Substitutions in a helical minibinder against a Tat pathway signal sequence domain protein

The target was a Tat pathway signal sequence domain protein from Sphingobacteriaceae: MKRRKFLQSSAATIGTSALAVSAFAQSKSSFAVVENGQIIHSVYFWLKEELTAQQVKDFTKFFEALRKVPNIKSLRYGRPAETSKRPVVDNSWTYNLIVVFEKMEYINTYETHPIHLKAIEDFSSNWTKVLVHDTQLD

The starting binder had 65 residues: QQQQQEEDARQFEMMMAEIADKMERVREQARQSGDLEKAEEAMEILKRIMKLVMKRYEERQRQQQ

Here is the predicted structure of the unmutated complex.
């Protein structure tokens, strides 16, 4: 009873017809059959200040190497966005890496995978600090 | 200065703890899966990473003298 009511109200409020939401939800349920939410592995890197602009750009080869690890749903990365400066916005980092996993098992095997470890070996001299947030999506 | 040396030590300790944790996890995964070849490969890389981390820390200590 509770599981359908909230979604239908939100879709109707946003201007999506109930039929369109129902058909769209049915299509998405085959894609999103996983009962446990996906895991967002979000990593912030602070690179060494003495790196040149080209060396900072070349650091993305690290992320491209990581893309070769099996069972990654999605891998994206970027720099701090040029949004409004606010006290709650921390733009001190150089790159944010965002890796999505379908289930917990995959992040565990990713973190110890030889491809991942080799990439760390090859690129870790470029950073001074790393911060990790792992989020399980609802 | 003193704050930089304390931060360098903190980062070194964190990286060494991360390596130790990964080594333990590799051993546990090998026990569960029986895939000893993958575990050996991962352990060899982790040993090389550990040597790199130690070498970089020692060089930073020398540069601060």
């Amino acid at each position: 009873m509770k599981r359908r009511k909230f979604l239908q109200s939100s879709a109707a409020t946003i201007g999506t017809s109930a039929l369109a939401v129902s058909a769209f939800a049915q299509s998405k349920s085959s894609f999103a059959v996983v009962e446990n939410g996906q895991i967002i592995h979000s990593v912030y890197f602070w690179l060494k200040e003495e790196l040149t602009a080209q060396q900072v750009k070349d650091f993305t080869k690290f992320f491209e190497a990581l893309r070769k690890v099996p069972n990654i749903k999605s891998l994206r990365y970027g720099r701090p966005a040029e949004t409004s400066k606010r006290p709650v916005v921390d733009n001190s980092w150089t790159y944010n890496l965002i890796v999505v996993f379908e289930k917990m098992e995959y992040i565990n095997t990713y973190e110890t995978h030889p491809i991942h470890l080799k990439a760390i070996e090859d690129f870790s001299s470029n950073w001074t600090k790393v911060l990790v947030h792992d989020t399980q999506l609802d | 200065q003193q704050q930089q040396q304390e931060e360098d030590a903190r980062q070194f300790e964190m990286m060494m703890a991360e390596i130790a944790d990964k080594m333990e996890r590799v051993r546990e995964q090998a026990r569960q899966s029986g895939d000893l070849e993958k575990a050996e490969e991962a352990m060899e890389i982790l040993k090389r990473i550990m040597k790199l981390v130690m070498k970089r820390y020692e060089e930073r200590q020398r540069q601060q003298q």

The site centred on a helical stretch of the target, from N108 to S125. On binder helix 1, K22, R25, V26 and Q29 gathered around target E111 and T112. On helix 2, K38 and E41 flanked target P114, while I45, L46 and I49 covered a nonpolar patch around target L117. Further along, binder R48 formed a salt bridge with target E121, and binder R56 reached target S124 and S125.

Each round made several substitutions in the current lead, initially the starting binder, and was compared with it. All structures and binding effects here are computed estimates that only experiments could confirm.

1. Q to M at position 11, K to M at 22, A to Y at 42 and I to L at 49 were together predicted to be strongly deleterious. No reliable binding pose emerged. Binder A42 had only grazed target T112, P114 and L117, and a tyrosine may have been too large for that gap.

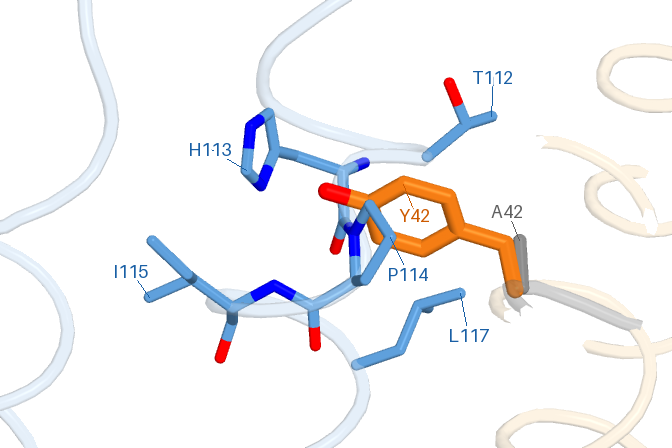
A to Y at 42, overlaid on the earlier pose near target T112, P114 and L117, with the old side chain gray, the new one orange and target residues blue. The close-ups each come from a single predicted structure, whose polar contacts are dashed; the text goes by what most predictions agree on, which may be fewer bonds.

2. The prediction for Q to I at position 29, K to L at 38 and I to V at 49 was strongly deleterious, with no dependable pose. Binder Q29 had hydrogen-bonded to target T112 and the backbone of N108. An isoleucine side chain can make neither bond, which may have contributed.

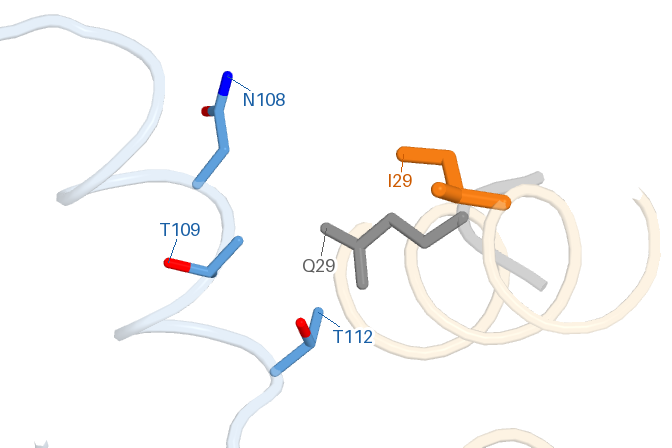
Q to I at 29, overlaid on the earlier pose beside target N108, T109 and T112.

3. This round combined K to N at position 38, E to N at 41, I to V at 45 and L to M at 46, and was predicted to be highly deleterious. Both asparagines still touched target P114, and the methionine kept target L117. The shorter valine, however, lost target P114 and K118, suggesting thinner coverage of the central patch.

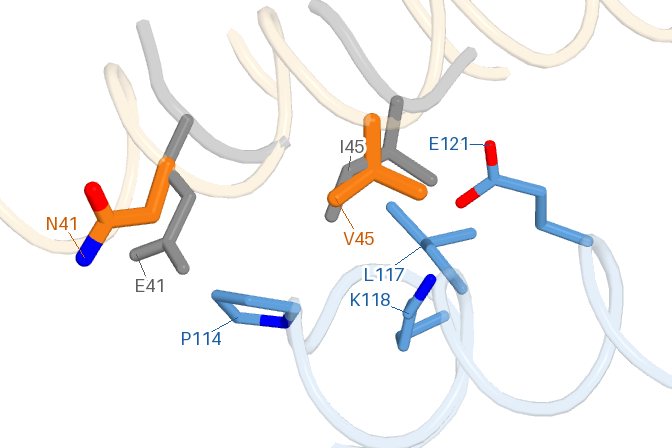
I to V at 45 and E to N at 41, with target P114, L117, K118 and E121.

4. R to K at position 25, Q to V at 29, E to I at 41 and I to L at 45 had a strongly deleterious predicted effect. The binder could not be placed with confidence. The changes at 25 and 45 were conservative, so losing the Q29 hydrogen bonds or altering the contact between position 41 and target P114 seemed likelier causes.

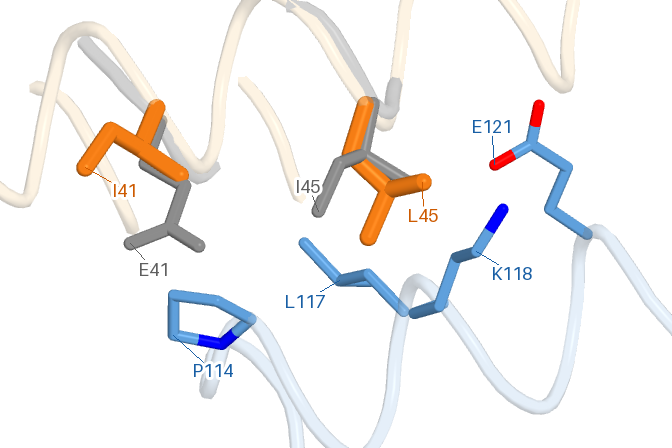
I to L at 45 and E to I at 41, overlaid on the earlier pose near target P114, L117, K118 and E121.

5. Changing Q to P at position 11, V to F at 26 and Q to H at 29 was predicted to be severely deleterious, leaving the pose unresolved. Binder V26 and Q29 had both rested against target T112, where two rings may have been hard to fit. Proline could also have disturbed helix 1.

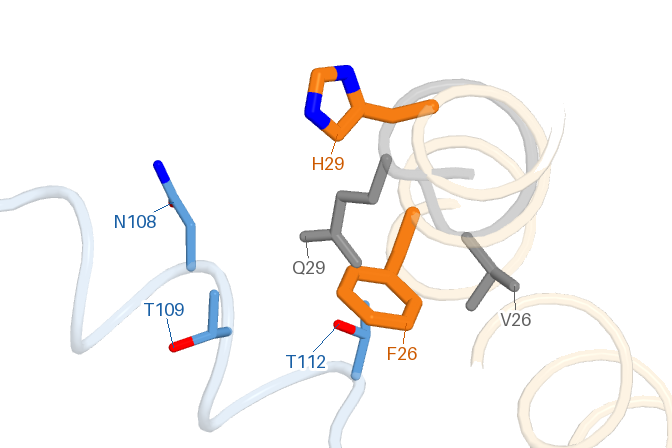
Q to H at 29 and V to F at 26, overlaid on the earlier pose near target N108, T109 and T112.

6. R to A at position 25, I to V at 45, R to S at 48 and L to I at 52 were predicted to be strongly deleterious. No credible pose was found. The two arginines had formed salt bridges with target E111 and E121, respectively, and their small, uncharged replacements could supply neither.

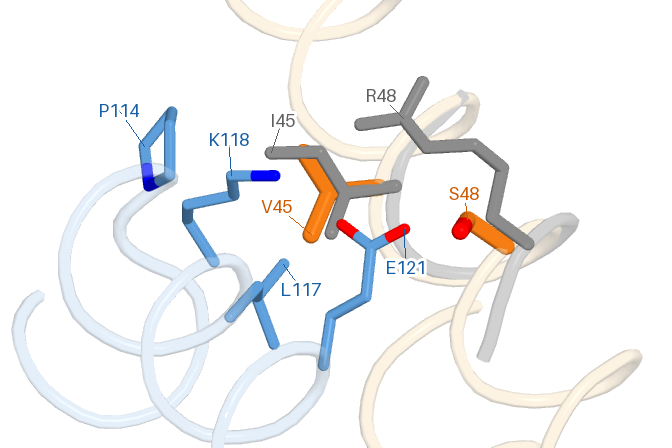
I to V at 45 and R to S at 48, overlaid on the earlier pose near target P114, L117, K118 and E121.

7. With R to E at position 25, Q to L at 29 and L to M at 46, the prediction was highly deleterious and the pose uncertain. The glutamate would probably have repelled target E111, the former partner of binder R25. Leucine also removed the polar group that had bonded to target N108 and T112.

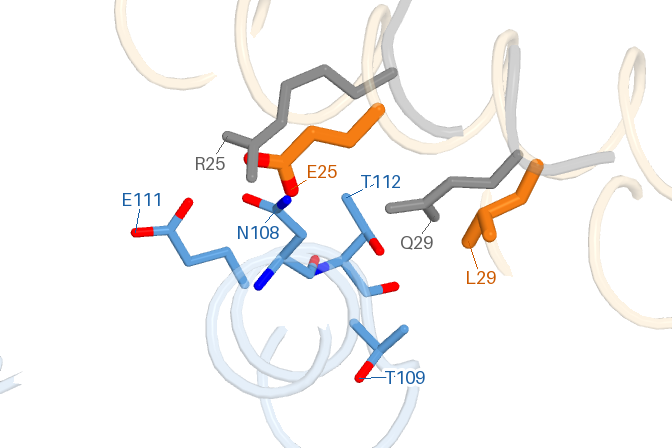
Q to L at 29 and R to E at 25, overlaid on the earlier pose near target N108, T109, E111 and T112.

8. R to Y at position 48, I to Y at 49 and L to K at 52 came out as strongly deleterious in the prediction. Binder K52 took over the salt bridge to target E121, and binder Y49 gained a hydrogen bond to target S124. But Y49 no longer touched target L117, and binder R56 lost its packing on target S125. The new polar contacts apparently did not compensate.

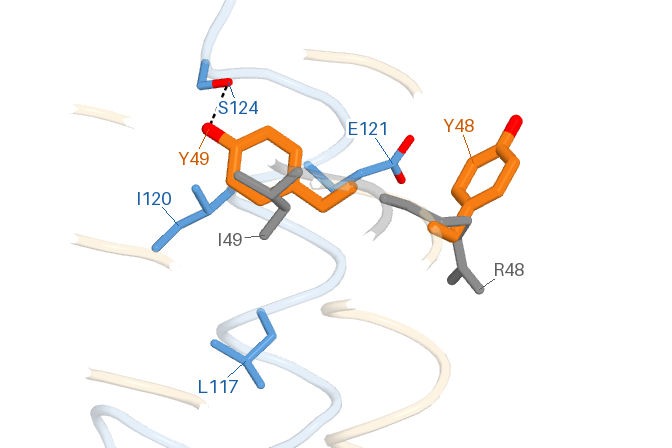
I to Y at 49 and R to Y at 48, with target L117, I120, E121 and S124.

9. Together, K to P at position 22, K to L at 38, I to T at 45 and L to I at 46 were predicted to be severely deleterious. They yielded no trustworthy pose. Proline could have kinked helix 1 where binder K22 had bonded to the backbone of target E111. Threonine also brought a hydroxyl to the nonpolar surface of target P114 and L117.

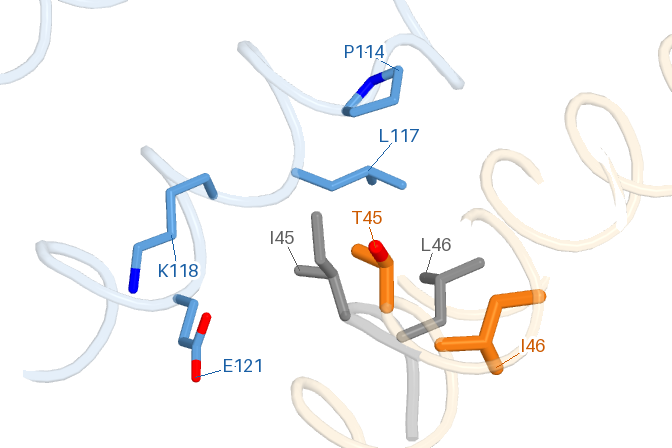
I to T at 45 and L to I at 46, overlaid on the earlier pose near target P114, L117, K118 and E121.

10. R to K at position 25, A to S at 42, L to V at 46 and L to Y at 52 were predicted to be strongly deleterious. The binder adopted a different pose in which none of the four held a lasting target contact. Shortening binder L46, which had lain against target L117, or adding bulk near target E121 may have unseated it.

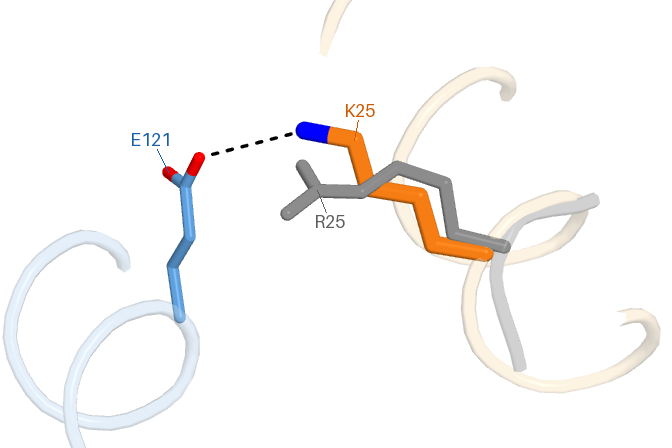
R to K at 25 with target E121, the old binder overlaid on the new pose.

11. The set K to F at position 38, E to K at 44, M to K at 54 and R to N at 56 was predicted to be neutral. Binder F38 kept target P114 and added H113, while N56 traded target S124 and S125 for a hydrogen bond to target K48. Positions 44 and 54 stayed off the interface. Binder K22 gained a salt bridge to target E111, but binder E18 came close to the same negative charge. Gains and losses seemingly balanced, and the lead was retained.

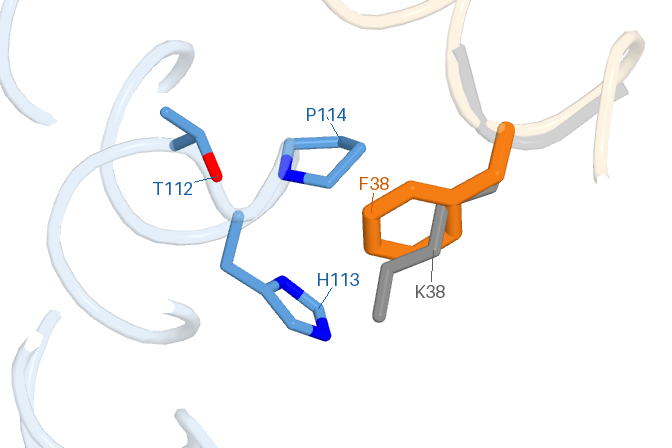
K to F at 38, with target T112, H113 and P114.

12. For K to L at position 22, E to K at 41 and R to N at 56, the predicted effect was highly deleterious, with no convincing pose. N56 had been tolerated in round 11. Suspicion therefore fell on losing the bond from binder K22 to the target E111 backbone, or on reversing the charge beside target P114.

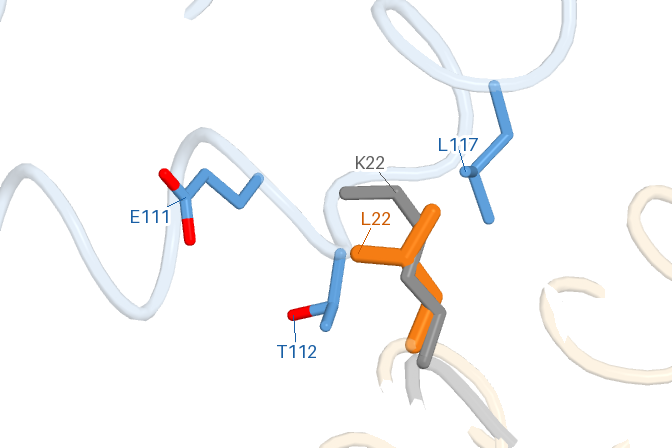
K to L at 22, overlaid on the earlier pose near target E111, T112 and L117.

13. Q to N at position 11, D to S at 21, R to K at 25 and A to S at 42 were predicted to be beneficial, and this design became the current lead. Binder S42 turned a glancing contact into a hydrogen bond with the backbone of target T112, and K25 preserved the salt bridge to target E111. Binder N11 and S21 made no lasting contact, and K22 lost its backbone bond. The serine's new bond was a plausible source of the gain, but K25 and S42 had also appeared in round 10, so their value evidently depended on the accompanying changes.

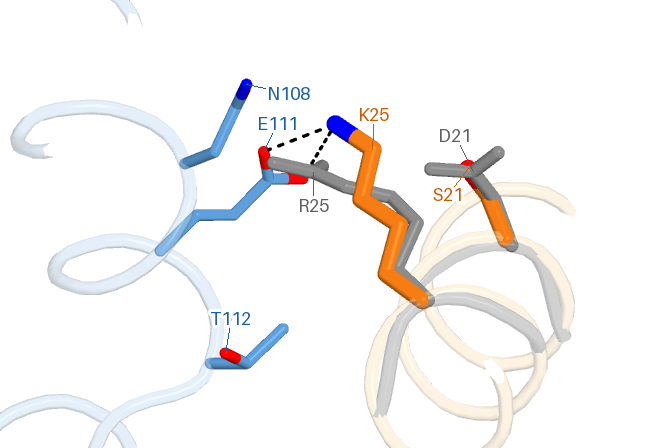
R to K at 25 and D to S at 21, with target N108, E111 and T112, the old binder overlaid on the new pose.

14. L to I at position 52, V to Y at 53 and R to N at 56 had a beneficial predicted effect and were carried forward. Where the valine had made no steady contact, binder Y53 lay against target S124 and W127 and hydrogen-bonded to W127. Binder I52 went from brushing target E121 to packing on E121 and S125, and N56 added a bond to the target S125 backbone. On helix 1, E7 formed a salt bridge with target K129, N11 touched the same lysine and M15 reached target T128. Binder R48 also no longer sat close to the like charge of target K118. The broader interface probably explained the gain, although no single substitution could be credited.

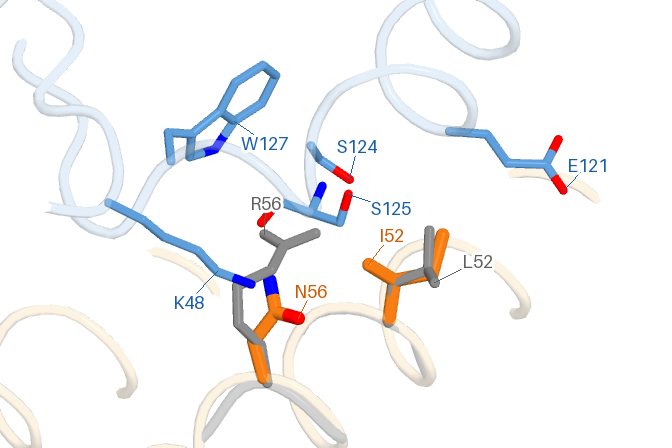
R to N at 56 and L to I at 52, with target K48, E121, S124, S125 and W127, the old binder overlaid on the new pose.

15. N to Q at position 11, M to Q at 15, K to Y at 38 and I to L at 45 were predicted to be neutral, so the lead stood. Binder Q11 and Y38 kept target K129 and P114, respectively, and L45 added target K118. Binder Q15 only grazed target W127, whereas methionine had covered W127, T128 and K129. The binder's E7 salt bridge also disappeared, suggesting that these outer contacts were not individually essential.

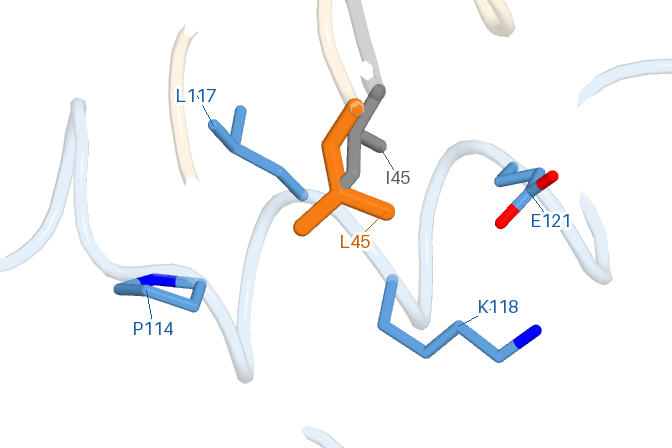
I to L at 45, with target P114, L117, K118 and E121.

16. The combination of K to Y at position 25, I to F at 49 and I to A at 52 was predicted to be strongly deleterious. Binder Y25 lay on target N108, T109 and T112, but lacked the lysine's salt bridge to E111 and hydrogen bond to N108. Binder F49 kept the same neighbours, while A52 lost target E121 and S125. The pose shifted, and helix 1 lost contacts with target T128 and K129. Packing by the new rings apparently could not replace the missing charge and contacts.

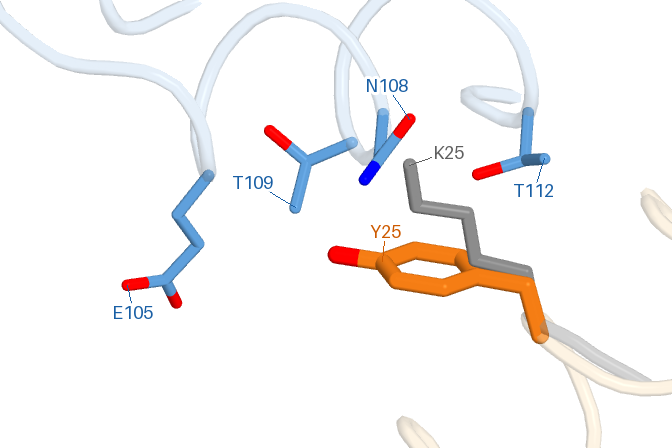
K to Y at 25, with target E105, N108, T109 and T112, the old binder overlaid on the new pose.

17. R to E at position 31, M to L at 43 and I to L at 45 gave a neutral prediction and were not kept. Positions 31 and 43 had no steady target contact before or after. Binder L45 retained target P114 and L117 and again added K118, suggesting that either leucine or isoleucine could fill this space.

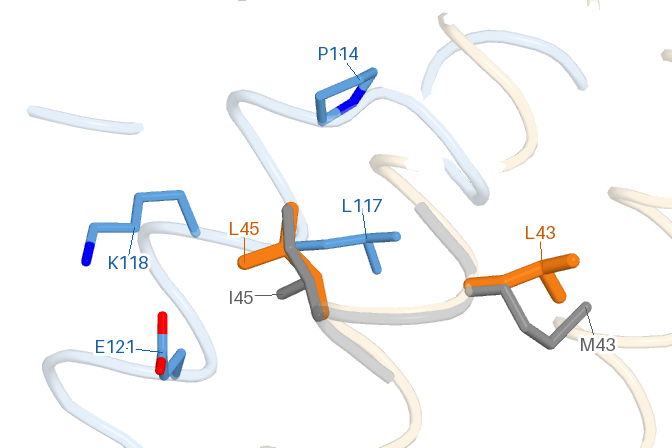
I to L at 45 and M to L at 43, with target P114, L117, K118 and E121.

18. N to Q at position 11, I to V at 19, K to R at 38 and E to G at 44 were predicted to be neutral, leaving the lead unchanged. Binder R38 added packing on target H113 and a hydrogen bond to the target T109 backbone. Binder Q11 kept target K129, and positions 19 and 44 remained off the interface. Losses elsewhere, including the bond from binder Y53 to target W127, may have offset the gains.

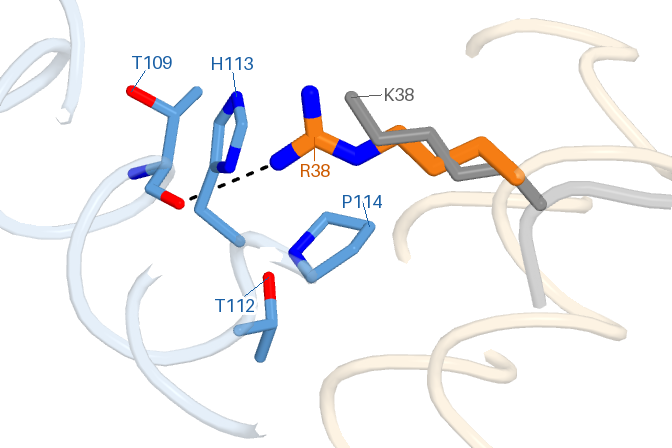
K to R at 38, with target T109, T112, H113 and P114.

The best design came from round 14 and carried the seven substitutions of rounds 13 and 14. It had a confidently modelled interface and was predicted to bind better than the start: QQQQQEEDARNFEMMMAEIASKMEKVREQARQSGDLEKAEESMEILKRIMKIYMKNYEERQRQQQ

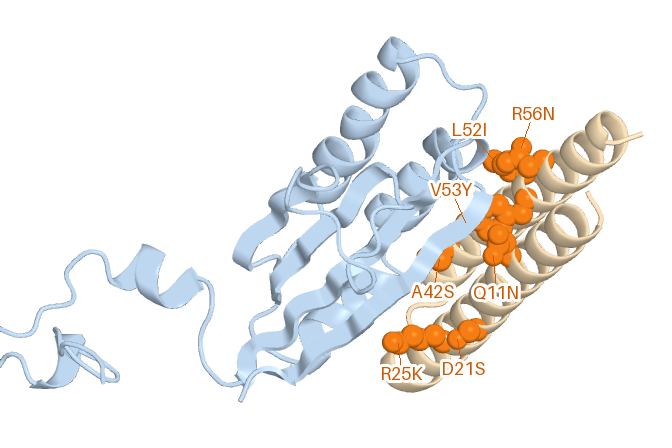
The final complex, with the target pale blue, the binder pale orange and side chains that differ from the start as orange spheres.

Since substitutions were always made in groups, the preferences at each position remain inferences. At the centre, the predictions favored aliphatic side chains over target P114, L117 and I120: isoleucine or leucine at binder position 45, leucine at 46 and isoleucine at 49. Around this patch, they favored lysine or arginine at 25 for target E111, arginine at 48 for target E121, glutamine at 29 for target N108 and T112, and a small residue at 42, where serine could bond to the target backbone. Binder I52, Y53 and N56 extended the modelled interface to target S125 and W127. Position 38 accepted several large side chains, and position 11 either glutamine or asparagine.

The predictions argued against removing the positive charge at 25, putting a smaller side chain at 45 or putting a ring at 42 or 49. Every design that replaced binder K22, V26, Q29, E41, L46, R48 or I49 was also predicted to be much worse, so those residues are best preserved while contacts are added at the edge of the site.